# An antibody interface on a Streptomyces PqqD family protein

The surface this antibody Fv covers, on a PqqD family protein from Streptomyces, combines an exposed strand with neighbouring helices that carry both hydrophobic and polar side chains.

Target: MRSENGLETQVLPDGKVDFFLPRTGLRHRCGPTGTLMWIVLQRQDWQPERAAEVLAEQWGIASESLRPEVDAWVSHFHNEGLVRRCSA

Starting design: VH: EVQLVQSGAEVKKPGESLKISCKGSGYTFTDYPIGWVRQMPGKGLEWMGDIDMKINLITYSEKFKVQVTISADKSISTAYLQWSSLKASDTAMYYCARIFFDESDIFNLRFDYWGQGTLVTVSS VL: DIVMTQTPLSLSVTPGQPASISCRSSQSTSEGLETSSLHWYLQKPGQSPQLLIYKTSNRASGVPDRFSGSGSGTDFTLKISRVEAEDVGVYYCSQSSINSTTFGQGTKVEIK

In silico complex, binder last:
């Protein structure tokens, strides 16, 4: 996975995140949890295991407990057209 | 050694545009966000916003959201702060600073290295 | 928005005496984001700010052990056990989160 080329992202003062893709006119907004997931997944190179481990350490819980939610956010971002699958 | 080198002082008139720069060296530029901080004459520090070049994310403070544009050119390790139309009230010192965090504590964001500042003077 | 309030705003200290600076946050946090961390910066006269204390109590590289930070919740304190001439400047507390950063008003420390 990687973010779409030319995707513009902006965190709002209330913690939401705005997405805009000028080529297609795509617009999407997530709440604060989506902001967090977007940032963490991107910093972990879209590796859901790594993202879950980082969040689990912050919250003091098992990463296995978080993995399903992280996977769901990856699917959500993909279904909204914000990220693309890498070949191979 | 980590360095942030900012463009030189600017003297401008109201209504003119301006783009100031912050060039990072001594580290992988895209691994750390760059924040911009304003200091009006005799006043304290105000965070304006930041840019995370690795994830292409820009965050603005509400106060500055429509006042400035933050951008970067990753190919030359440079972040920018830009005005389309300066006002006399934009007269201030502007700092860039590197935002540090570690992977085990992603909520601990701090300005670990600062540029020398760019003095912007806007007067008729 | 989080508001950071420092007290006092100005402090005049005899060399070798202790100094203490308080920082209080308004405790506002965004839904779904973690509470931010509290940091301290020093801006010496004519210089850029520099990181002094991070995560409430950790000294940045090269910071002498006469500087200490403490606190929790909304109330935080920076202490200088014995003020030296090189400690003159303006001290800022700061609260940073994933989506915002806020500085206190600053505390000017002078030698009398």
């Amino acid at each position: 996975m990687r973010s779409e080329n030319g995707l513009e992202t902006q965190v709002l003062p209330d913690g939401k995140v705005d997405f805009f893709l000028p080529r297609t006119g795509l617009r999407h907004r997530c709440g604060p949890t989506g902001t967090l997931m977007w940032i963490v997944l991107q910093r972990q190179d879209w590796q859901p295991e790594r993202a879950a481990e980082v969040l689990a350490e912050q919250w003091g819980i098992a990463s296995e407990s978080l993995r399903p939610e992280v996977d769901a956010w990856v699917s959500h971002f993909h279904n909204e057209g914000l990220v693309r699958r890498c070949s191979a | 050694e980590v360095q942030l080198v900012q463009s030189g002082a600017e003297v401008k008139k109201p209504g003119e545009s301006l783009k100031i720069s912050c060039k990072g060296s001594g580290y992988t530029f895209t691994d750390y966000p760059i924040g911009w901080v304003r200091q009006m004459p005799g006043k304290g520090l105000e965070w304006m916003g930041d840019i995370d070049m690795k994830i292409n994310l820009i965050t603005y403070s509400e106060k500055f959201k429509v006042q400035v544009t933050i951008s970067a050119d990753k190919s030359i390790s440079t972040a920018y702060l830009q005005w389309s139309s300066l006002k006399a009230s934009d007269t201030a010192m502007y700092y860039c600073a590197r935002i540090f965090f570690d992977e085990s504590d992603i909520f601990n964001l701090r300005f670990d290295y600062w540029g020398q500042g760019t003095l912007v003077t806007v007067s008729s | 928005d989080i508001v950071m309030t420092q007290t006092p705003l100005s402090l005049s200290v005899t060399p070798g005496q202790p100094a203490s600076i308080s920082c209080r946050s308004s405790q506002s946090t965004s839904e779904g984001l973690e509470t931010s961390s509290l940091h301290w910066y020093l801006q010496k006269p004519g210089q850029s700010p520099q990181l002094l204390i991070y995560k409430t109590s950790n000294r940045a590289s090269g910071v002498p052990d006469r500087f200490s930070g403490s606190g929790s919740g909304t109330d935080f304190t920076l202490k200088i056990s014995r003020v030296e001439a090189e400690d003159v400047g303006v001290y800022y507390c700061s609260q940073s989160s994933i989506n915002s950063t806020t500085f206190g008003q600053g505390t000017k420390v002078e030698i009398k």

All structures and binding changes here are computed predictions, not experimental observations. Binder residues are marked HC (heavy chain) or LC (light chain), and unmarked residues belong to the target. Numbering runs sequentially along each chain and follows no antibody scheme. Each step makes replacements in the template, the best design so far.

## The loops facing the helices

Is it correct to say that the LC L33M variant outperforms the template? No, predicted binding is on par. In CDR-L1, leucine rests against P32 and L36, whereas methionine lies against T33 and W59. One patch of packing seems to substitute for another, and leucine stays.

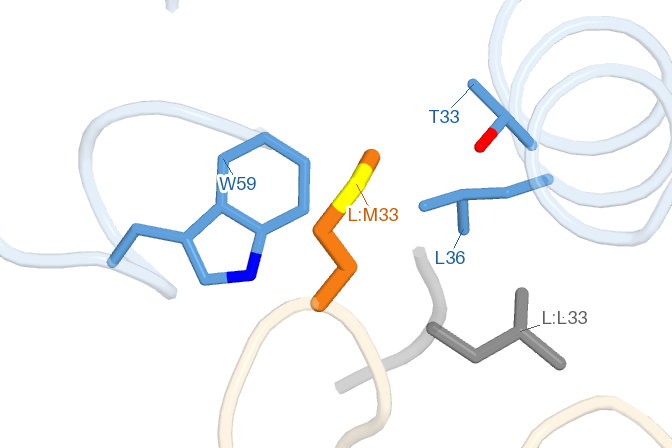
LC L33M near target T33, L36 and W59, with the old binder overlaid on the new pose, the old side chain gray, the new one orange and target residues blue. Each close-up shows one of several predicted models, with close polar atoms joined by dashes; a bond that most other predictions lack is treated as absent in the text.

Should HC D105T go into an affinity-maturation round? It is optional, as modelled binding seems unaffected. This CDR-H3 aspartate only grazes Q58, and threonine only grazes V54, suggesting a peripheral position. Next door, HC I106 trades V54 for I39 and R43. The template is unchanged.

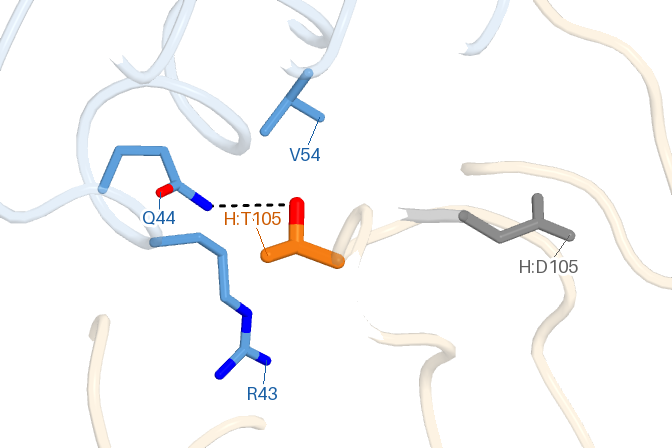
HC D105T near target R43, Q44 and V54, with the old binder overlaid on the new pose.

Following HC E103K, how does the binder compare with the template? It is predicted to bind better. The CDR-H3 glutamate hardly reaches Q44 and V54, while lysine lies against Q44, makes a backbone hydrogen bond with it and forms a salt bridge with D45. HC I106 also picks up R43. These gains apparently outweigh the like charge of nearby R50 and a lost hydrogen bond between HC I55 and Q42. HC E103K is carried forward.

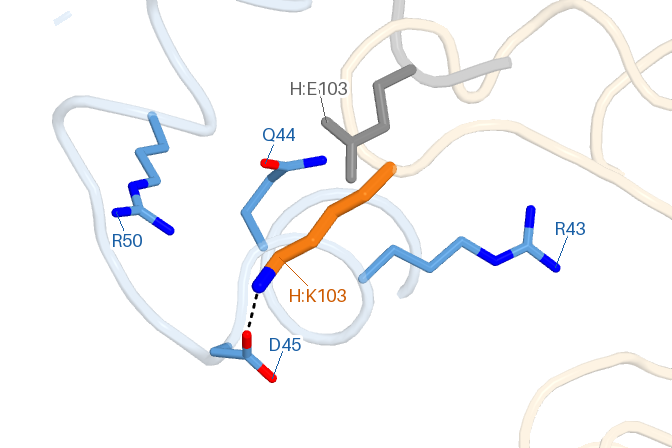
HC E103K with target R43, Q44, D45 and R50.

## The strand and the helix beside it

What is the expected outcome of HC I55H with HC L57Y? Binding is likely to be greatly impaired, so the pair is dropped. In the template's CDR-H2, HC I55 meets Q42, and HC L57 sits between T9 and V11 on the strand and I39 on the helix. Rings may crowd this junction, but the variant cannot be placed reliably on the target, so no contacts confirm that.

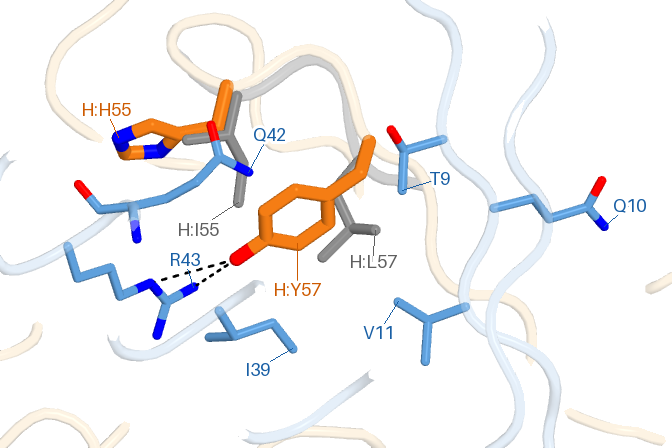
HC I55H and HC L57Y with target T9, V11, I39 and Q42.

True or false: HC F101Y changes predicted binding very little? True. Either ring at this CDR-H3 position leans on R43, and the added hydroxyl finds no evident partner. The template keeps phenylalanine.

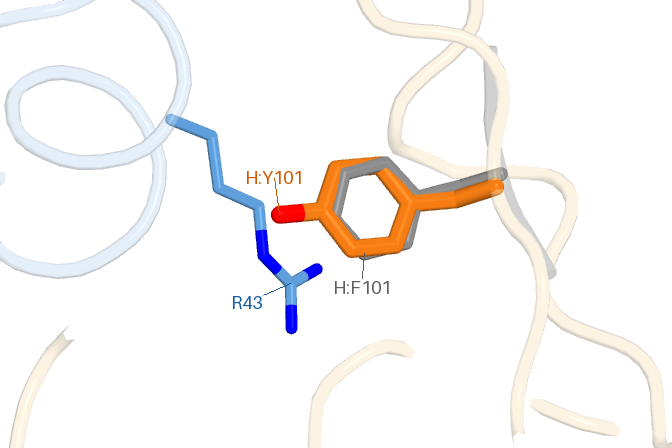
HC F101Y beside target R43.

Does the LC N99I variant outperform the template? Yes, its computed binding is better. Both asparagine and isoleucine in CDR-L3 contact V11, so the partner is unchanged. A hydrocarbon side chain probably suits valine better than an amide, which is costly to withdraw from water. LC N99I joins the template.

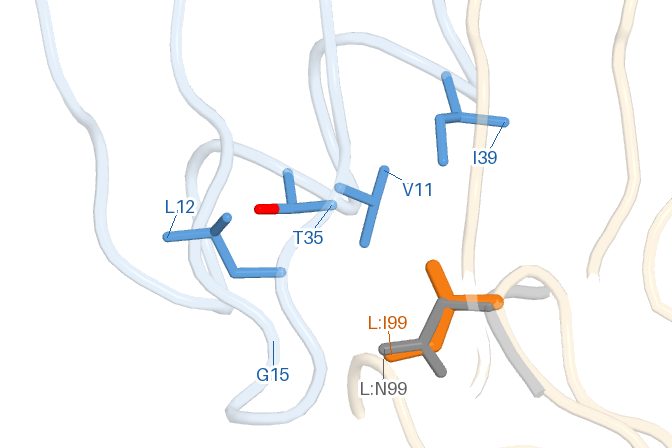
LC N99I with target V11, L12, G15, T35 and I39.

Should HC N56D and HC L57G go forward together? No, they seem to undermine modelled binding severely. Aspartate loses the asparagine's backbone hydrogen bond to T9, and glycine gives up leucine's packing against T9, V11 and I39. Further along, HC T59, HC Y60 and HC K65 lose V11, Q10 and P13, respectively. The hold on the whole strand appears to loosen, though neither replacement is tested alone.

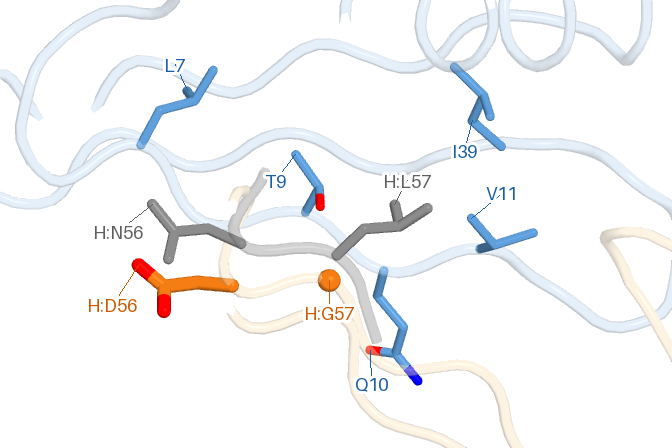
HC N56D and HC L57G with target L7, T9, V11 and I39.

Following HC L57H and LC L33I, how does the binder compare with the template? It is predicted to bind far worse, and both leucines stay. HC L57 spans strand and helix, while LC L33 now nestles among G15, P32, T35 and L36. A polar ring or an earlier branch point could fit these sites poorly, but there is no dependable model of the new complex to tell.

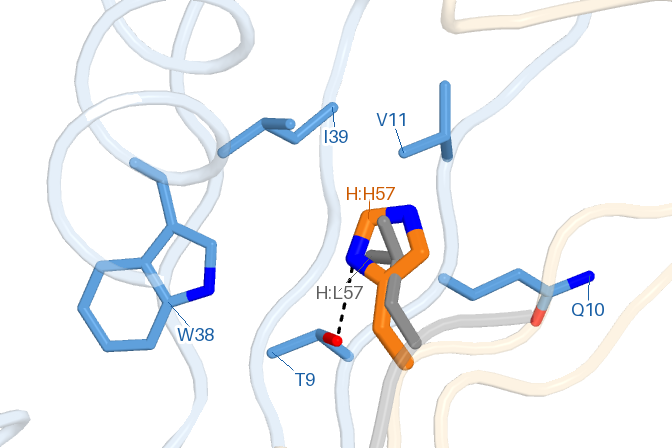
HC L57H with target T9, V11, W38 and I39.

## Across the helical face

What outcome is expected from HC D52A with LC G32Y? Binding is likely much weaker, and neither is kept. Alanine cannot make the salt bridge from HC D52 to R43, and tyrosine adds bulk where glycine just brushes L36 and W59. Either could be costly, and the variant's position on the target is too uncertain to show new contacts.

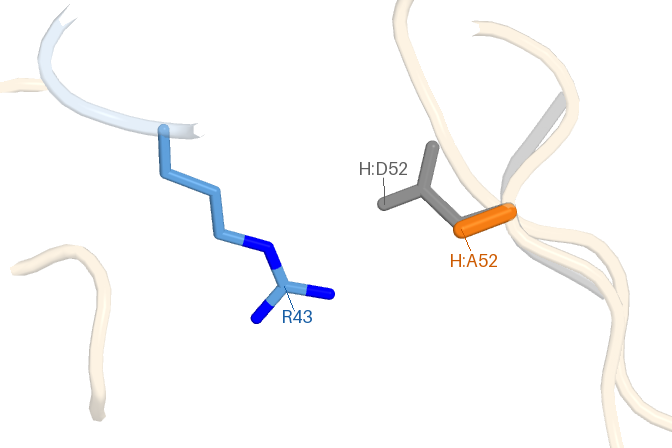
HC D52A beside target R43, with the variant overlaid on the earlier design's pose.

True or false: HC F101D with LC T35F makes little difference to binding? False, predicted binding deteriorates sharply. Despite its opposite charge, aspartate scarcely contacts R43, where the ring used to rest. LC F35 still meets Q58 but lacks threonine's hydrogen bond to W59, and LC S30 loses its own bond to W59. New contacts, a salt bridge from HC K54 to D45 and HC F107 against V54, apparently cannot compensate. The template stands.

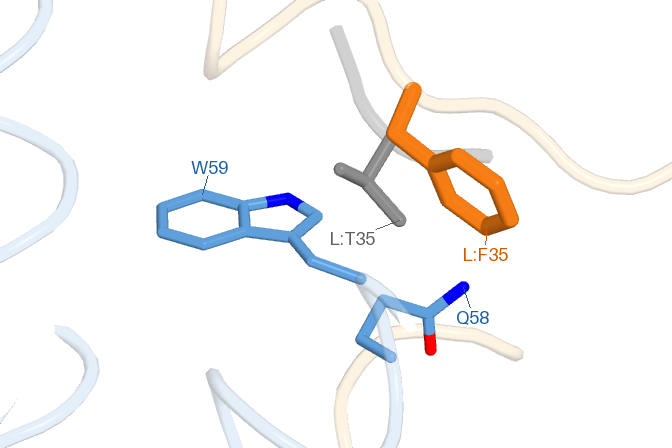
LC T35F with target Q58 and W59.

Is it correct to say that HC F107G with LC I98H outperforms the template? No, it is predicted to underperform by a wide margin and is set aside. HC F107 covers L36, L55 and Q58, whereas glycine makes no lasting contact. LC H98 keeps isoleucine's I39 contact and adds L36, but brings a polar ring to a hydrophobic surface. Nearby contacts also rearrange. Poorer hydrophobic burial is a plausible cause, and both replacements could contribute.

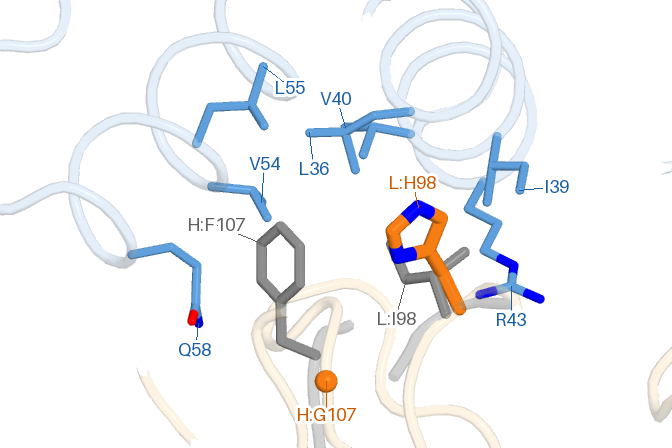
HC F107G and LC I98H with target L36, I39, L55 and Q58.

## CDR-H2 and the other contact loops

Should HC L57I and LC E31D enter a maturation round? No, they seem to weaken computed binding. Isoleucine keeps T9 and I39 but exchanges V11 for W38, and the shorter aspartate loses glutamate's faint contact with W59. Backbone hydrogen bonds from HC N56 to T9 and LC S30 to W59 also disappear, as does the contact of HC F107 with L55. Shape seems to matter even when chemistry is conserved.

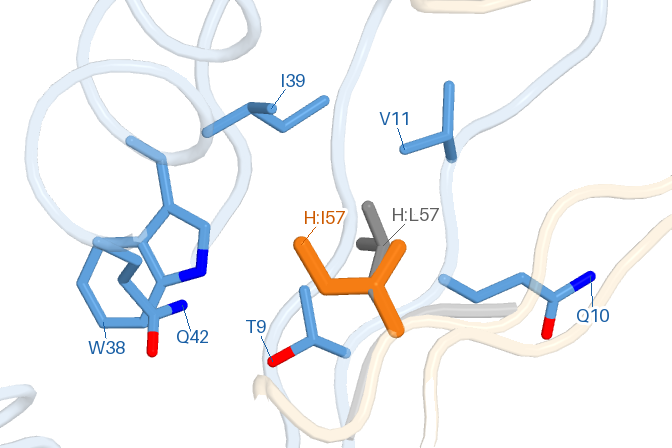
HC L57I with target T9, V11, W38 and I39.

Following HC I55L, how does the binder compare with the template? It is expected to bind comparably. Leucine preserves the Q42 contact and adds I39, while HC L57 gains Q10. The extra contacts bring no clear benefit, so isoleucine remains.

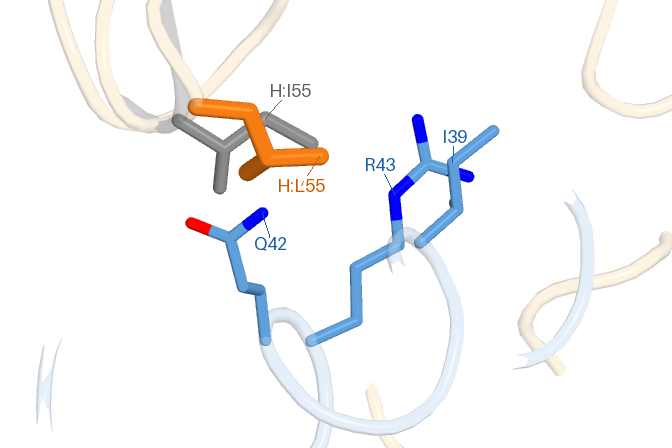
HC I55L with target I39, Q42 and R43.

What is the expected outcome of HC P33W with HC I55V? Binding is likely impaired, and the pair is left out. In CDR-H1, proline only skims R43, while tryptophan presses against I39 and R43. Valine still meets Q42, but HC N56 loses its backbone hydrogen bond to T9. That loss, or a change in loop shape without proline, may outweigh the added packing.

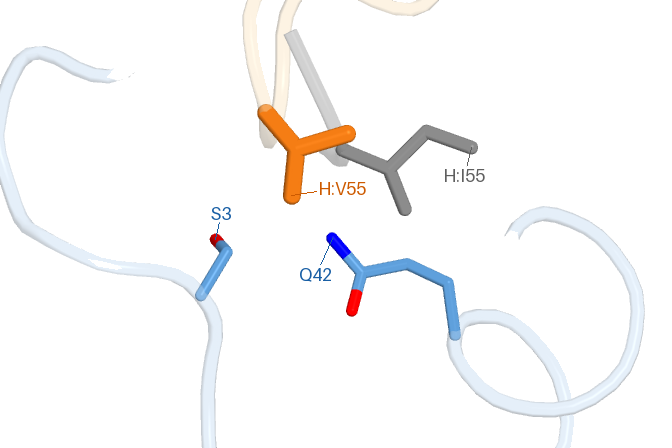
HC I55V with target S3 and Q42.

True or false: HC F101Q leaves binding much as it is in the template? False, modelled binding deteriorates. Glutamine still lies against R43 and even adds a hydrogen bond to it. Since tyrosine is tolerated here, the likely preference is for an aromatic face against arginine's flat, charged group. Phenylalanine is retained.

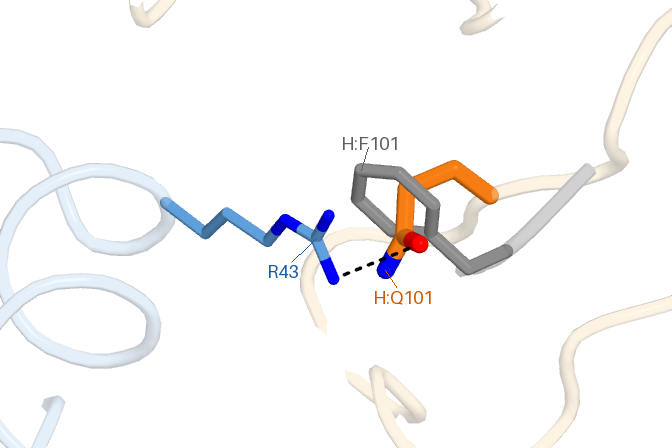
HC F101Q beside target R43.

Does HC L57M with LC E34F outperform the template? Yes, it is predicted to bind better, and both are kept. Methionine preserves leucine's contacts with T9, V11 and I39. LC E34 has no stable partner, whereas phenylalanine settles against G15, P32, T35 and L36. Elsewhere, HC N56 trades a hydrogen bond to T9 for one to the L7 backbone, HC F107 exchanges L55 for V40 and V54, and LC S30 loses its bond to W59. The new aromatic packing is an attractive explanation, but neither replacement is isolated.

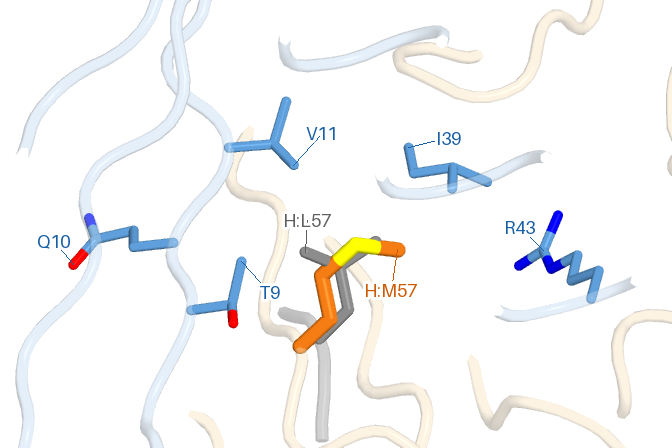
HC L57M with target T9, V11 and I39.

## The interface as a whole

The best design overall carries HC L57M, HC E103K, LC E34F and LC N99I. It is predicted to bind far better than the starting design, through a confidently modelled interface.

Final design: VH: EVQLVQSGAEVKKPGESLKISCKGSGYTFTDYPIGWVRQMPGKGLEWMGDIDMKINMITYSEKFKVQVTISADKSISTAYLQWSSLKASDTAMYYCARIFFDKSDIFNLRFDYWGQGTLVTVSS VL: DIVMTQTPLSLSVTPGQPASISCRSSQSTSEGLFTSSLHWYLQKPGQSPQLLIYKTSNRASGVPDRFSGSGSGTDFTLKISRVEAEDVGVYYCSQSSIISTTFGQGTKVEIK

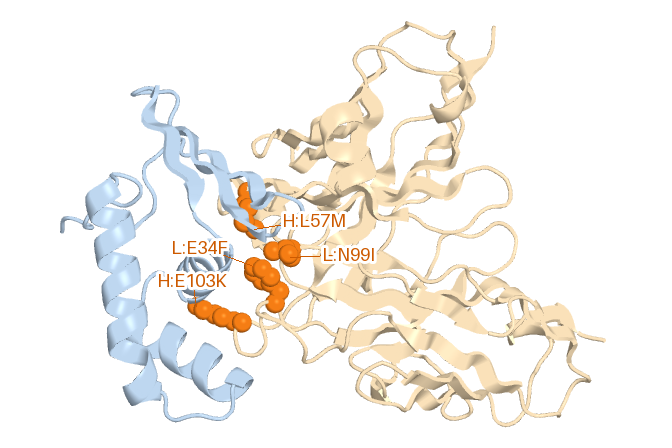
The final complex, with the target pale blue, the binder pale orange and side chains that differ from the start as orange spheres.

Along the strand, the predictions favor backbone pairing by HC N56 and HC I58, with methionine or leucine at HC 57 and a hydrophobic side chain at LC 99 against V11. Around R43 they favor aspartate at HC 52 and an aromatic ring at HC 101, with lysine at HC 103 reaching D45. On the hydrophobic helical surface they favor nonpolar cover from HC I106, HC F107, LC L33, LC F34 and LC I98, beside a small hydrogen-bonding side chain at LC 35.

They disfavor giving up the ring at HC 101, even for a hydrogen bond. On the less certain evidence of paired replacements, they also argue against glycine, rings or isoleucine at HC 57, against removing the HC D52 charge or the HC F107 ring, and against adding bulk at LC 32 or LC 35.